The starting design is a 63-residue minibinder whose three helices lie against a secreted protein from Aequorivita. All structures and binding outcomes here are computed, and none comes from an experiment.

Target sequence: MKTIKTISFAFIIAFFSTSLAAQEFQVPQNVTLQNESDFKNYESDVVNAVTWLENTPVNQQSAKRKEVNTFLLQWMTGTPTISIDLGEFQTGLTADNPDLLVMYLAGWSKFAIENPAEKDNKLMCNLAAVKSVLNLYSNNLGKGISKNKKIEKLLKMDESKLQAYVQKEIK

Starting binder: MSERIEALREFIESLEGEDWDEFLREIHKAFREAKKENNDDDDDDDDYFSLQELVEALVRMEQ

The predicted pose of the binder on its target:
Amino acid sequence: MKTIKTISFAFIIAFFSTSLAAQEFQVPQNVTLQNESDFKNYESDVVNAVTWLENTPVNQQSAKRKEVNTFLLQWMTGTPTISIDLGEFQTGLTADNPDLLVMYLAGWSKFAIENPAEKDNKLMCNLAAVKSVLNLYSNNLGKGISKNKKIEKLLKMDESKLQAYVQKEIK
Amino acid sequence: MSERIEALREFIESLEGEDWDEFLREIHKAFREAKKENNDDDDDDDDYFSLQELVEALVRMEQ
């Protein structure tokens, strides 16, 4: 097997493992976030928590969703390696729907953890966060998430147009 | 130690039950208030605040 095929196979295995972990994810207990190594040690739990949010309907398991949100926001607020910026663009997409605000922050964090060389690439971090929001919105509209005209506009865009739009909005 | 970060984590941890959804909506209010404090002029459209800054502002408003 060539190296490229091996890398692709590992990616497929990781995708299936991520889906299974999302279904069975349990929030870590007695979390201590005192120093940079503590935040580093929880990064896989953060990725699994974000995956669980992406795959869980917002109107189901509300108690667990709040527990997941608490863990994520503690990590995201305190982490020394990721800074998530909010401006008019981000607040406009998320203002009507609290679950979308969490999803934006979560999608940014997951992308930055999975792509550490890109963690300071504002365009790619925002684009990943936007895609996470669009997916959650599409899966939950009218089922715990209210219609948002700015999101509806973005859903009509292909990838290249969406990226150009996000670039213009975050300049 | 990072007393500021510990205070923010303790505040977020204290948000249990029904107050959680309101906290998320209050982040948008904190953004609007931070934007007003920076400037009322046309360059307000370029203002960005970190999540940490917005939560910090909320902690101060709860004092």
């Amino acid at each position: 097997m060539k190296t490229i095929k091996t890398i692709s196979f590992a990616f497929i295995i990781a995708f299936f493992s991520t889906s299974l972990a999302a279904q069975e994810f349990q929030v870590p207990q007695n979390v201590t976030l005192q120093n940079e190594s503590d935040f580093k040690n929880y990064e896989s739990d953060v990725v699994n928590a974000v995956t669980w949010l992406e795959n869980t309907p917002v109107n189901q398991q509300s108690a667990k969703r709040k527990e997941v949100n608490t863990f994520l926001l503690q990590w995201m607020t305190g982490t020394p390696t990721i800074s998530i910026d909010l401006g008019e663009f981000q607040t406009g997409l998320t203002a009507d729907n609290p679950d979308l605000l969490v999803m934006y922050l979560a999608g940014w964090s997951k992308f930055a953890i999975e792509n550490p060389a890109e963690k300071d690439n504002k365009l790619m971090c925002n684009l990943a966060a936007v895609k996470s929001v669009l997916n959650l919105y599409s899966n939950n509209l009218g089922k715990g998430i209210s219609k948002n005209k700015k999101i509806e506009k973005l859903l009509k865009m292909d990838e290249s147009k969406l990226q150009a739009y996000v670039q213009k909005e975050i300049k | 130690m990072s007393e500021r970060i510990e205070a923010l984590r303790e505040f977020i941890e204290s948000l249990e039950g029904e107050d959680w959804d309101e906290f998320l909506r209050e982040i948008h209010k904190a953004f609007r208030e931070a934007k007003k404090e920076n400037n009322d002029d046309d360059d307000d459209d370029d203002d960005y605040f970190s999540l940490q800054e917005l939560v910090e502002a909320l902690v101060r408003m709860e004092q």

On the binder's first helix, Ile12 rests against target Leu73 and Gln74. The second helix sets Phe23, Leu24 and Ile27 on a hydrophobic surface formed by target Leu73, Pro98, Leu101 and Val102, while its His28 hydrogen-bonds to target Thr94 and its Lys35 pairs with target Glu88. Binder Phe49, in a loop, and Leu51, on the third helix, make backbone hydrogen bonds with target Leu86 and Ile84, respectively. Each mutant carries substitutions in the binder and is compared with the baseline, the best design so far.

What does E13R+L51I do to the starting design?

Prediction: The computed effect is neutral, and the baseline stays. Ile51 keeps the backbone bond to target Ile84 and the contact with Leu105, but loses leucine's packing against Met76 and Thr77. Binder Arg13 only grazes the target. New contacts elsewhere, including binder Arg9 against target Gln74, may offset the loss.

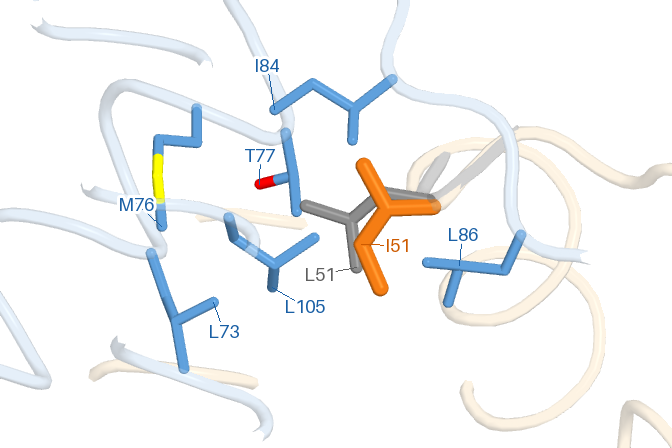
L51I near target Met76, Thr77 and Leu105, with the old side chain gray, the new one orange and target residues blue. Dashes in these pictures mark polar contacts in a single prediction; the text counts only contacts that most of the models share.

How does W20P+Y48K fare?

Prediction: Predicted affinity increases, and this mutant becomes the baseline. Pro20 retains tryptophan's contacts with target Lys66 and Asn69 but not Thr70 or Leu73. Lys48 trades tyrosine's packing for a hydrogen bond to the backbone of target Ile170, and binder Asp19 gains a salt bridge to target Lys66. Proline often suits the start of a helix, although neither substitution can be credited alone.

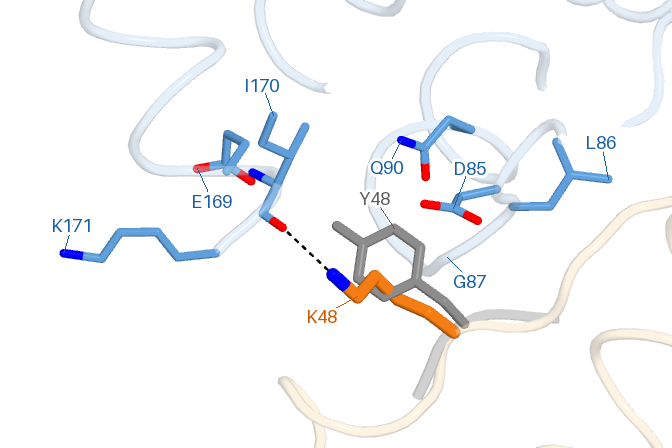
Y48K beside target Asp85, Leu86, Glu169 and Ile170.

What follows from R9Q+Q52R?

Prediction: Modelled affinity is essentially unchanged, so neither is kept. Binder residue 9 moves its contact from target Gln34 to Leu33. Arg52 hydrogen-bonds to the target backbone at Gly78 and Thr79, where glutamine used Thr77 and Thr79. These look like exchanges of comparable contacts.

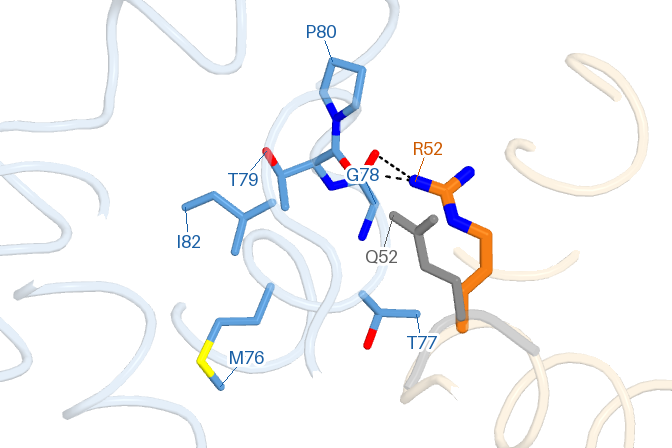
Q52R alongside target Thr77, Gly78 and Thr79.

And if Q52R comes as part of D47A+Q52R+V55A?

Prediction: The calculation favors this mutant, and all three substitutions carry forward. Ala47, like the aspartate before it, only skims target residues 86 to 88. Arg52 lacks glutamine's hydrogen bonds in this model, and Ala55 largely withdraws from target Thr77. The contacts do not explain the gain, though removing a negative charge near target Glu88 might help.

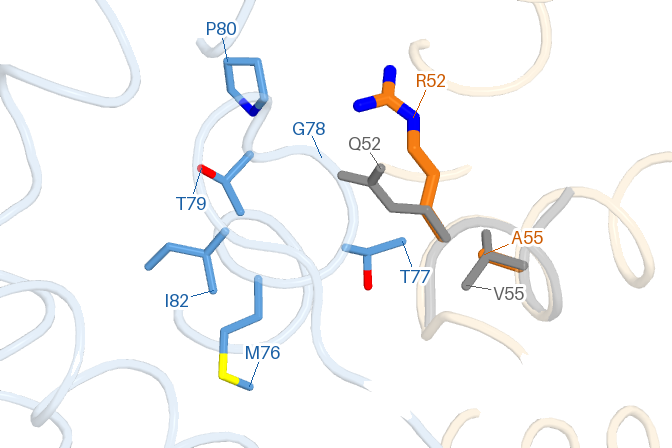
Q52R+V55A with target Thr77, Gly78, Thr79 and Pro80.

What is the effect of E13Q+L24R+L51Y?

Prediction: The predicted effect is strongly negative, and the baseline stands. The binder can no longer be placed reliably, so its new contacts are unknown. Leu24 had nestled among target Leu73, Pro98, Leu101 and Val102, and Leu51 among Met76, Thr77, Ile84 and Leu105. A charge at the first site or a bulky ring at the second could plausibly disrupt this largely nonpolar fit.

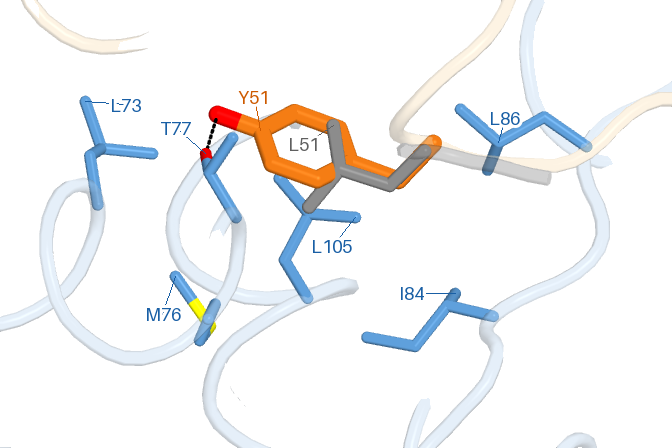
L51Y with target Met76, Thr77, Ile84 and Leu105.

How does K35R+L54E compare with the baseline?

Prediction: Predicted affinity decreases sharply, and the pair is dropped. Again no dependable binding geometry emerges. Arginine could in principle preserve the salt bridge from binder Lys35 to target Glu88. Suspicion therefore falls more on Glu54, which puts a charge where leucine covered target Leu86, but the two effects are not separated.

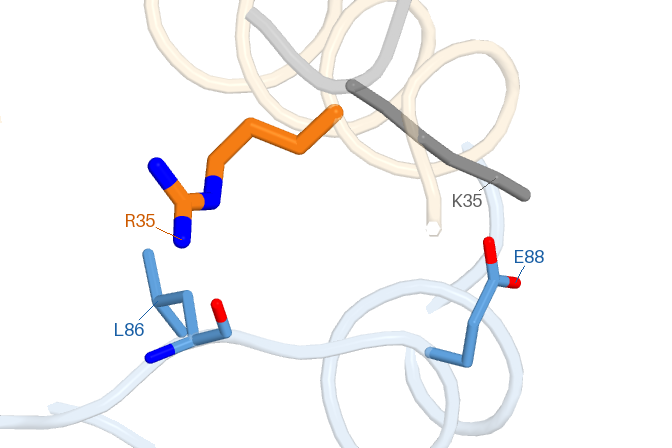
K35R, laid onto the earlier design's pose, near target Leu86 and Glu88.

What does L51W do on its own?

Prediction: It is heavily disfavored by the calculation, so Leu51 stays. Tryptophan keeps the backbone bond to target Ile84, reaches Leu73 and Leu86, and even hydrogen-bonds to Thr77. However, it gives up packing against target Met76 and Ile84, and binder Arg9 and Leu15 lose contacts too. The ring is probably too large to fit without disturbing the surrounding interface.

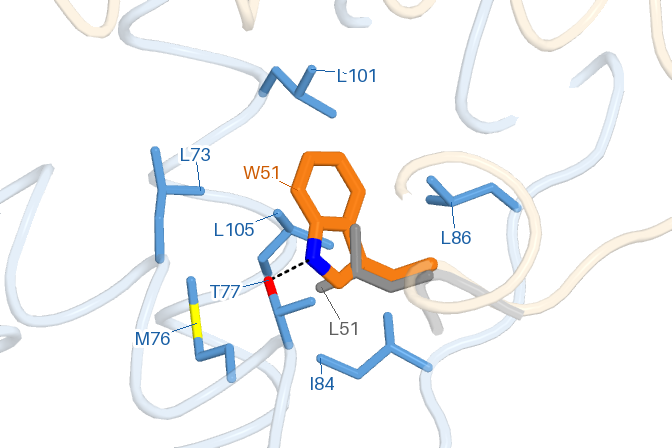
L51W among target Leu73, Met76, Thr77, Ile84 and Leu86.

What happens with I12Y+L54I?

Prediction: Computed affinity falls steeply, and both are discarded. Tyr12 still meets target Gln74 but loses isoleucine's backbone hydrogen bond to it, along with the packing against Thr77. Ile54 touches target Leu86 much as leucine did. This points tentatively to the bulk at position 12, although isoleucine at 54 may also suit the helix less well.

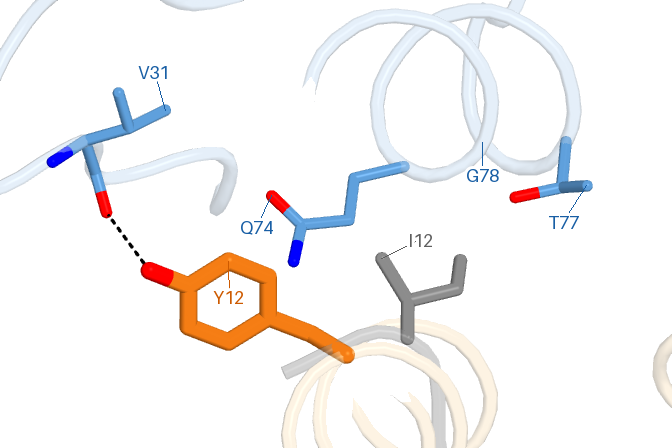
I12Y next to target Gln74, Thr77 and Gly78.

How does the baseline respond to R9Q alone?

Prediction: Expected affinity holds about level, and Arg9 remains. Glutamine gives up arginine's packing and hydrogen bond at target Gln34, keeping only a glancing touch. That contact appears to contribute little.

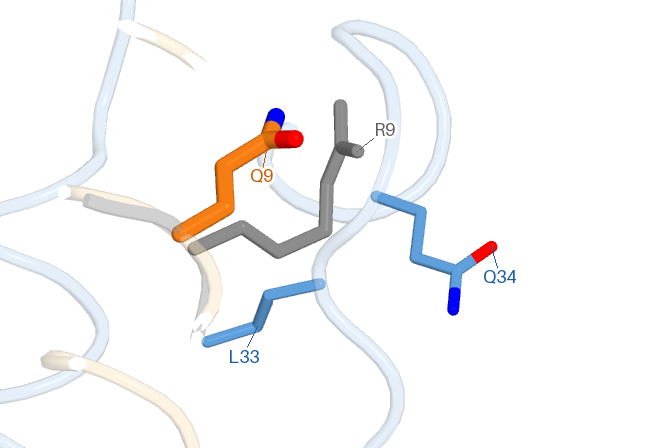
R9Q near target Leu33 and Gln34.

What comes of I12L?

Prediction: The predicted effect is positive, and Leu12 joins the baseline. It preserves the backbone hydrogen bond to target Gln74 and the contact with Thr77, while binder residues 12 and 15 both stop packing against Gln74. No added contact accounts for the gain. Leucine's greater preference for helices, or its different branching, may be responsible.

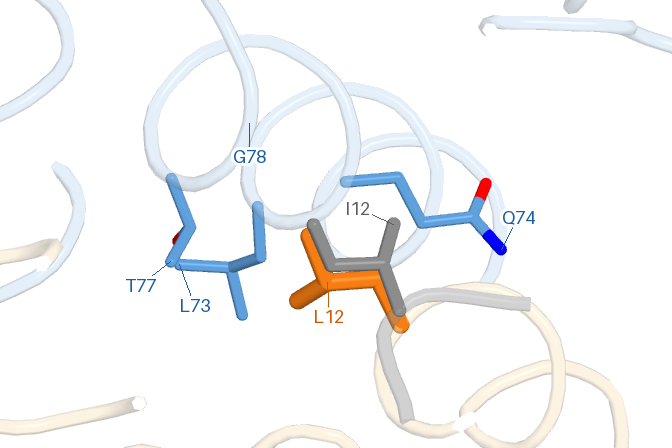
I12L beside target Leu73, Gln74 and Thr77.

Where does E16G+F23V+L54A land?

Prediction: Predicted affinity decreases greatly, leaving the baseline in place. Val23 scarcely reaches target Leu73, and Ala54 scarcely reaches Leu86, both of which the larger side chains covered. Gly16 loses glutamate's faint contact with target Thr70 and Gln74. Reduced hydrophobic packing is a likely cause, though each substitution's share is unknown.

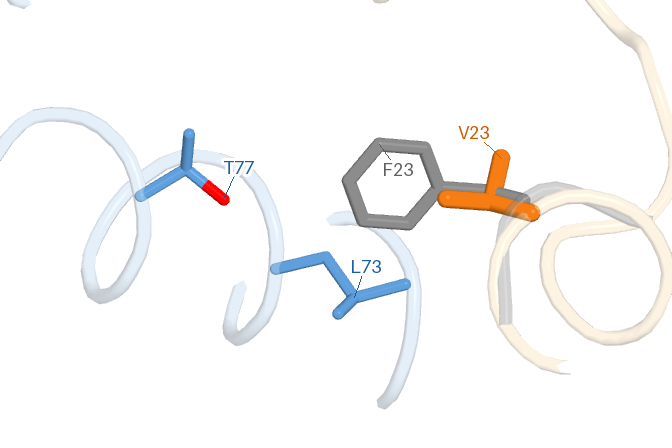
F23V with target Leu73 and Thr77.

What does D21G change?

Prediction: The calculation strongly disfavors it, and Asp21 is retained. Glycine has little of aspartate's contact with target Pro98. Binder Arg25 also leaves that proline, and the salt bridge from binder Asp19 to target Lys66 disappears. Flexible glycine may loosen the start of the second helix, affecting its neighbors as well.

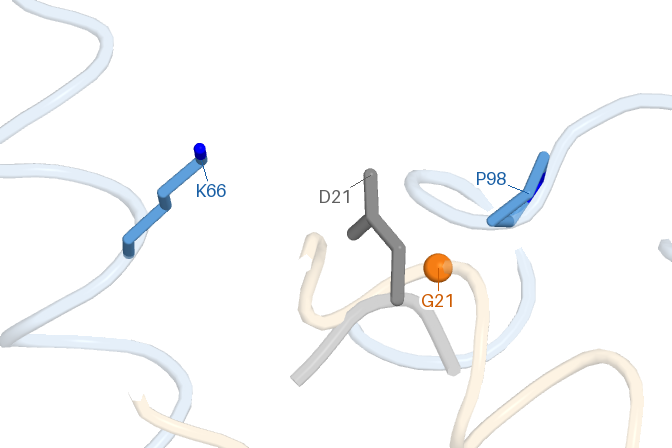
D21G near target Lys66 and Pro98.

How does L15I+E16G+F23V turn out?

Prediction: The computed effect is negative, so nothing carries forward. Ile15 sits more closely against target Thr70, Leu73 and Gln74 than leucine did, and Val23 here maintains contact with Leu73. These contacts do not explain the decline. Valine may bury less of that leucine than phenylalanine does, or the new residues may support the binder's fold less well.

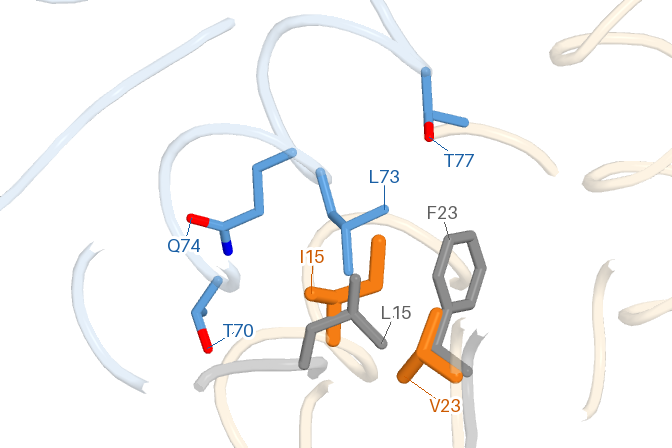
L15I+F23V with target Thr70, Leu73, Gln74 and Thr77.

What about F23V+D45K?

Prediction: Modelled affinity decreases, and the baseline is unchanged. Val23 still meets target Leu73, while Lys45 brushes target Glu88 from a position that had no stable contact. Binder Leu12 loses its backbone bond to target Gln74. Every mutant containing F23V has been disfavored, which suggests a preference for phenylalanine without isolating it.

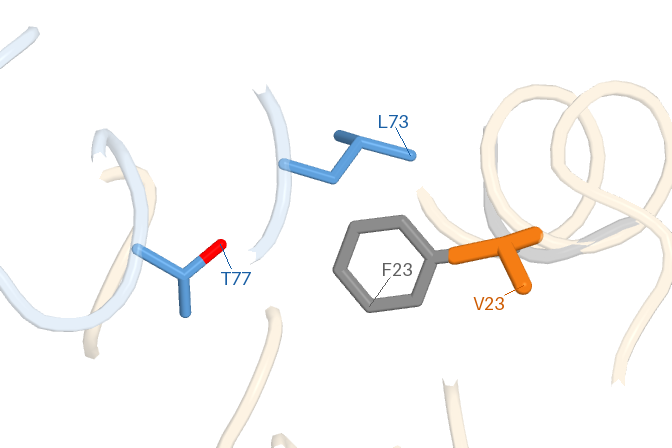
F23V beside target Leu73 and Thr77.

What results from L12F+R32T+K35H?

Prediction: The predicted effect is large and negative, and the mutant is set aside. Thr32 and His35 lose the salt bridges that arginine and lysine made to target Asp96 and Glu88. Phe12 leaves target Thr77 for Leu73 and Gln74, without the backbone bond, and the whole binder shifts. Both lost charge pairing and added bulk could contribute.

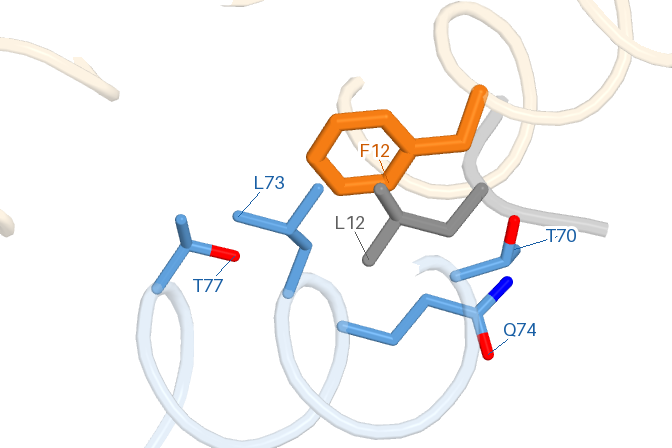
L12F, with the old binder laid onto the new pose, near target Leu73, Gln74 and Thr77.

What does L15I do by itself?

Prediction: Expected affinity drops markedly, so Leu15 is kept. Leucine only brushes target Thr70, Leu73 and Gln74, and isoleucine makes no lasting contact. So small a difference hardly explains the result. A β-branched side chain may strain the first helix, but the milder loss with L15I+E16G+F23V suggests that any such cost depends on context.

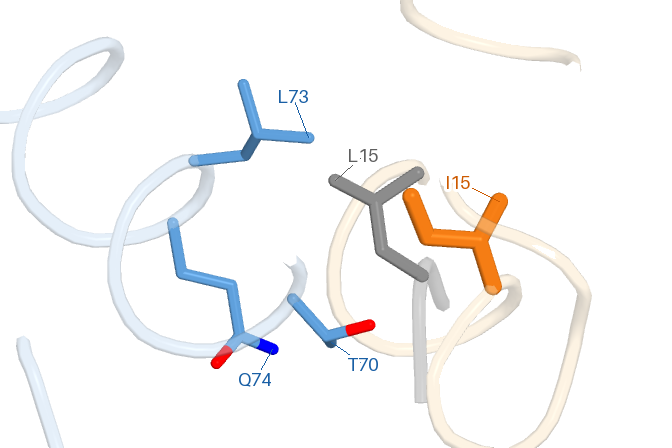
L15I with target Thr70, Leu73 and Gln74.

The best design overall is I12L+W20P+D47A+Y48K+Q52R+V55A. The calculation favors it by a wide margin over the start and models its interface with confidence.

Final binder: MSERIEALREFLESLEGEDPDEFLREIHKAFREAKKENNDDDDDDDAKFSLRELAEALVRMEQ

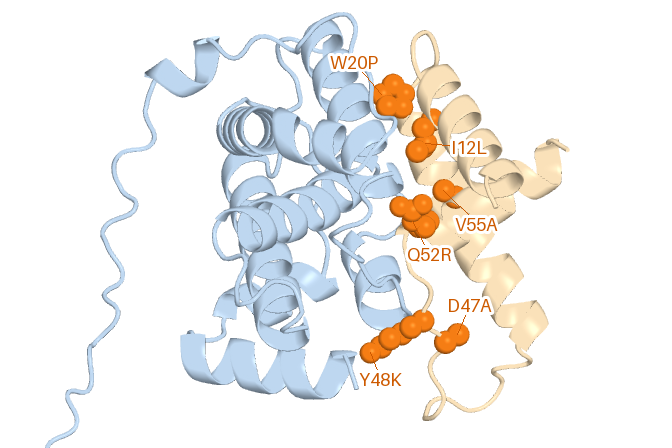
The final complex, with the target pale blue, the binder pale orange and side chains that differ from the start as orange spheres.

Against this target, the predictions favor hydrophobic side chains of well-matched size. Binder Leu12 covers target Thr77, Phe23 and Leu24 cover the surface around target Leu73 and Leu101, Leu51 fits between target Met76, Ile84 and Leu105, and Leu54 and Phe31 meet target Leu86. Isoleucine appears tolerable at 51 but is less favored than leucine at 12 and 15.

Around this core, the favored design keeps backbone bonds from residues 49 and 51 to target Leu86 and Ile84, and a hydrogen bond from His28 to target Thr94. Its Asp19, Arg32 and Lys35 complement target Lys66, Asp96 and Glu88. Binder Pro20 with Lys48, and Ala47 with Arg52 and Ala55, are supported only as groups.

The clearest things to avoid in the binder are tryptophan at 51, glycine at 21 and isoleucine at 15. Combined mutants also argue, less directly, against aromatic rings at 12, charges at 24 or 54, smaller side chains at 23 or 54, and removing the positive charges at 32 and 35.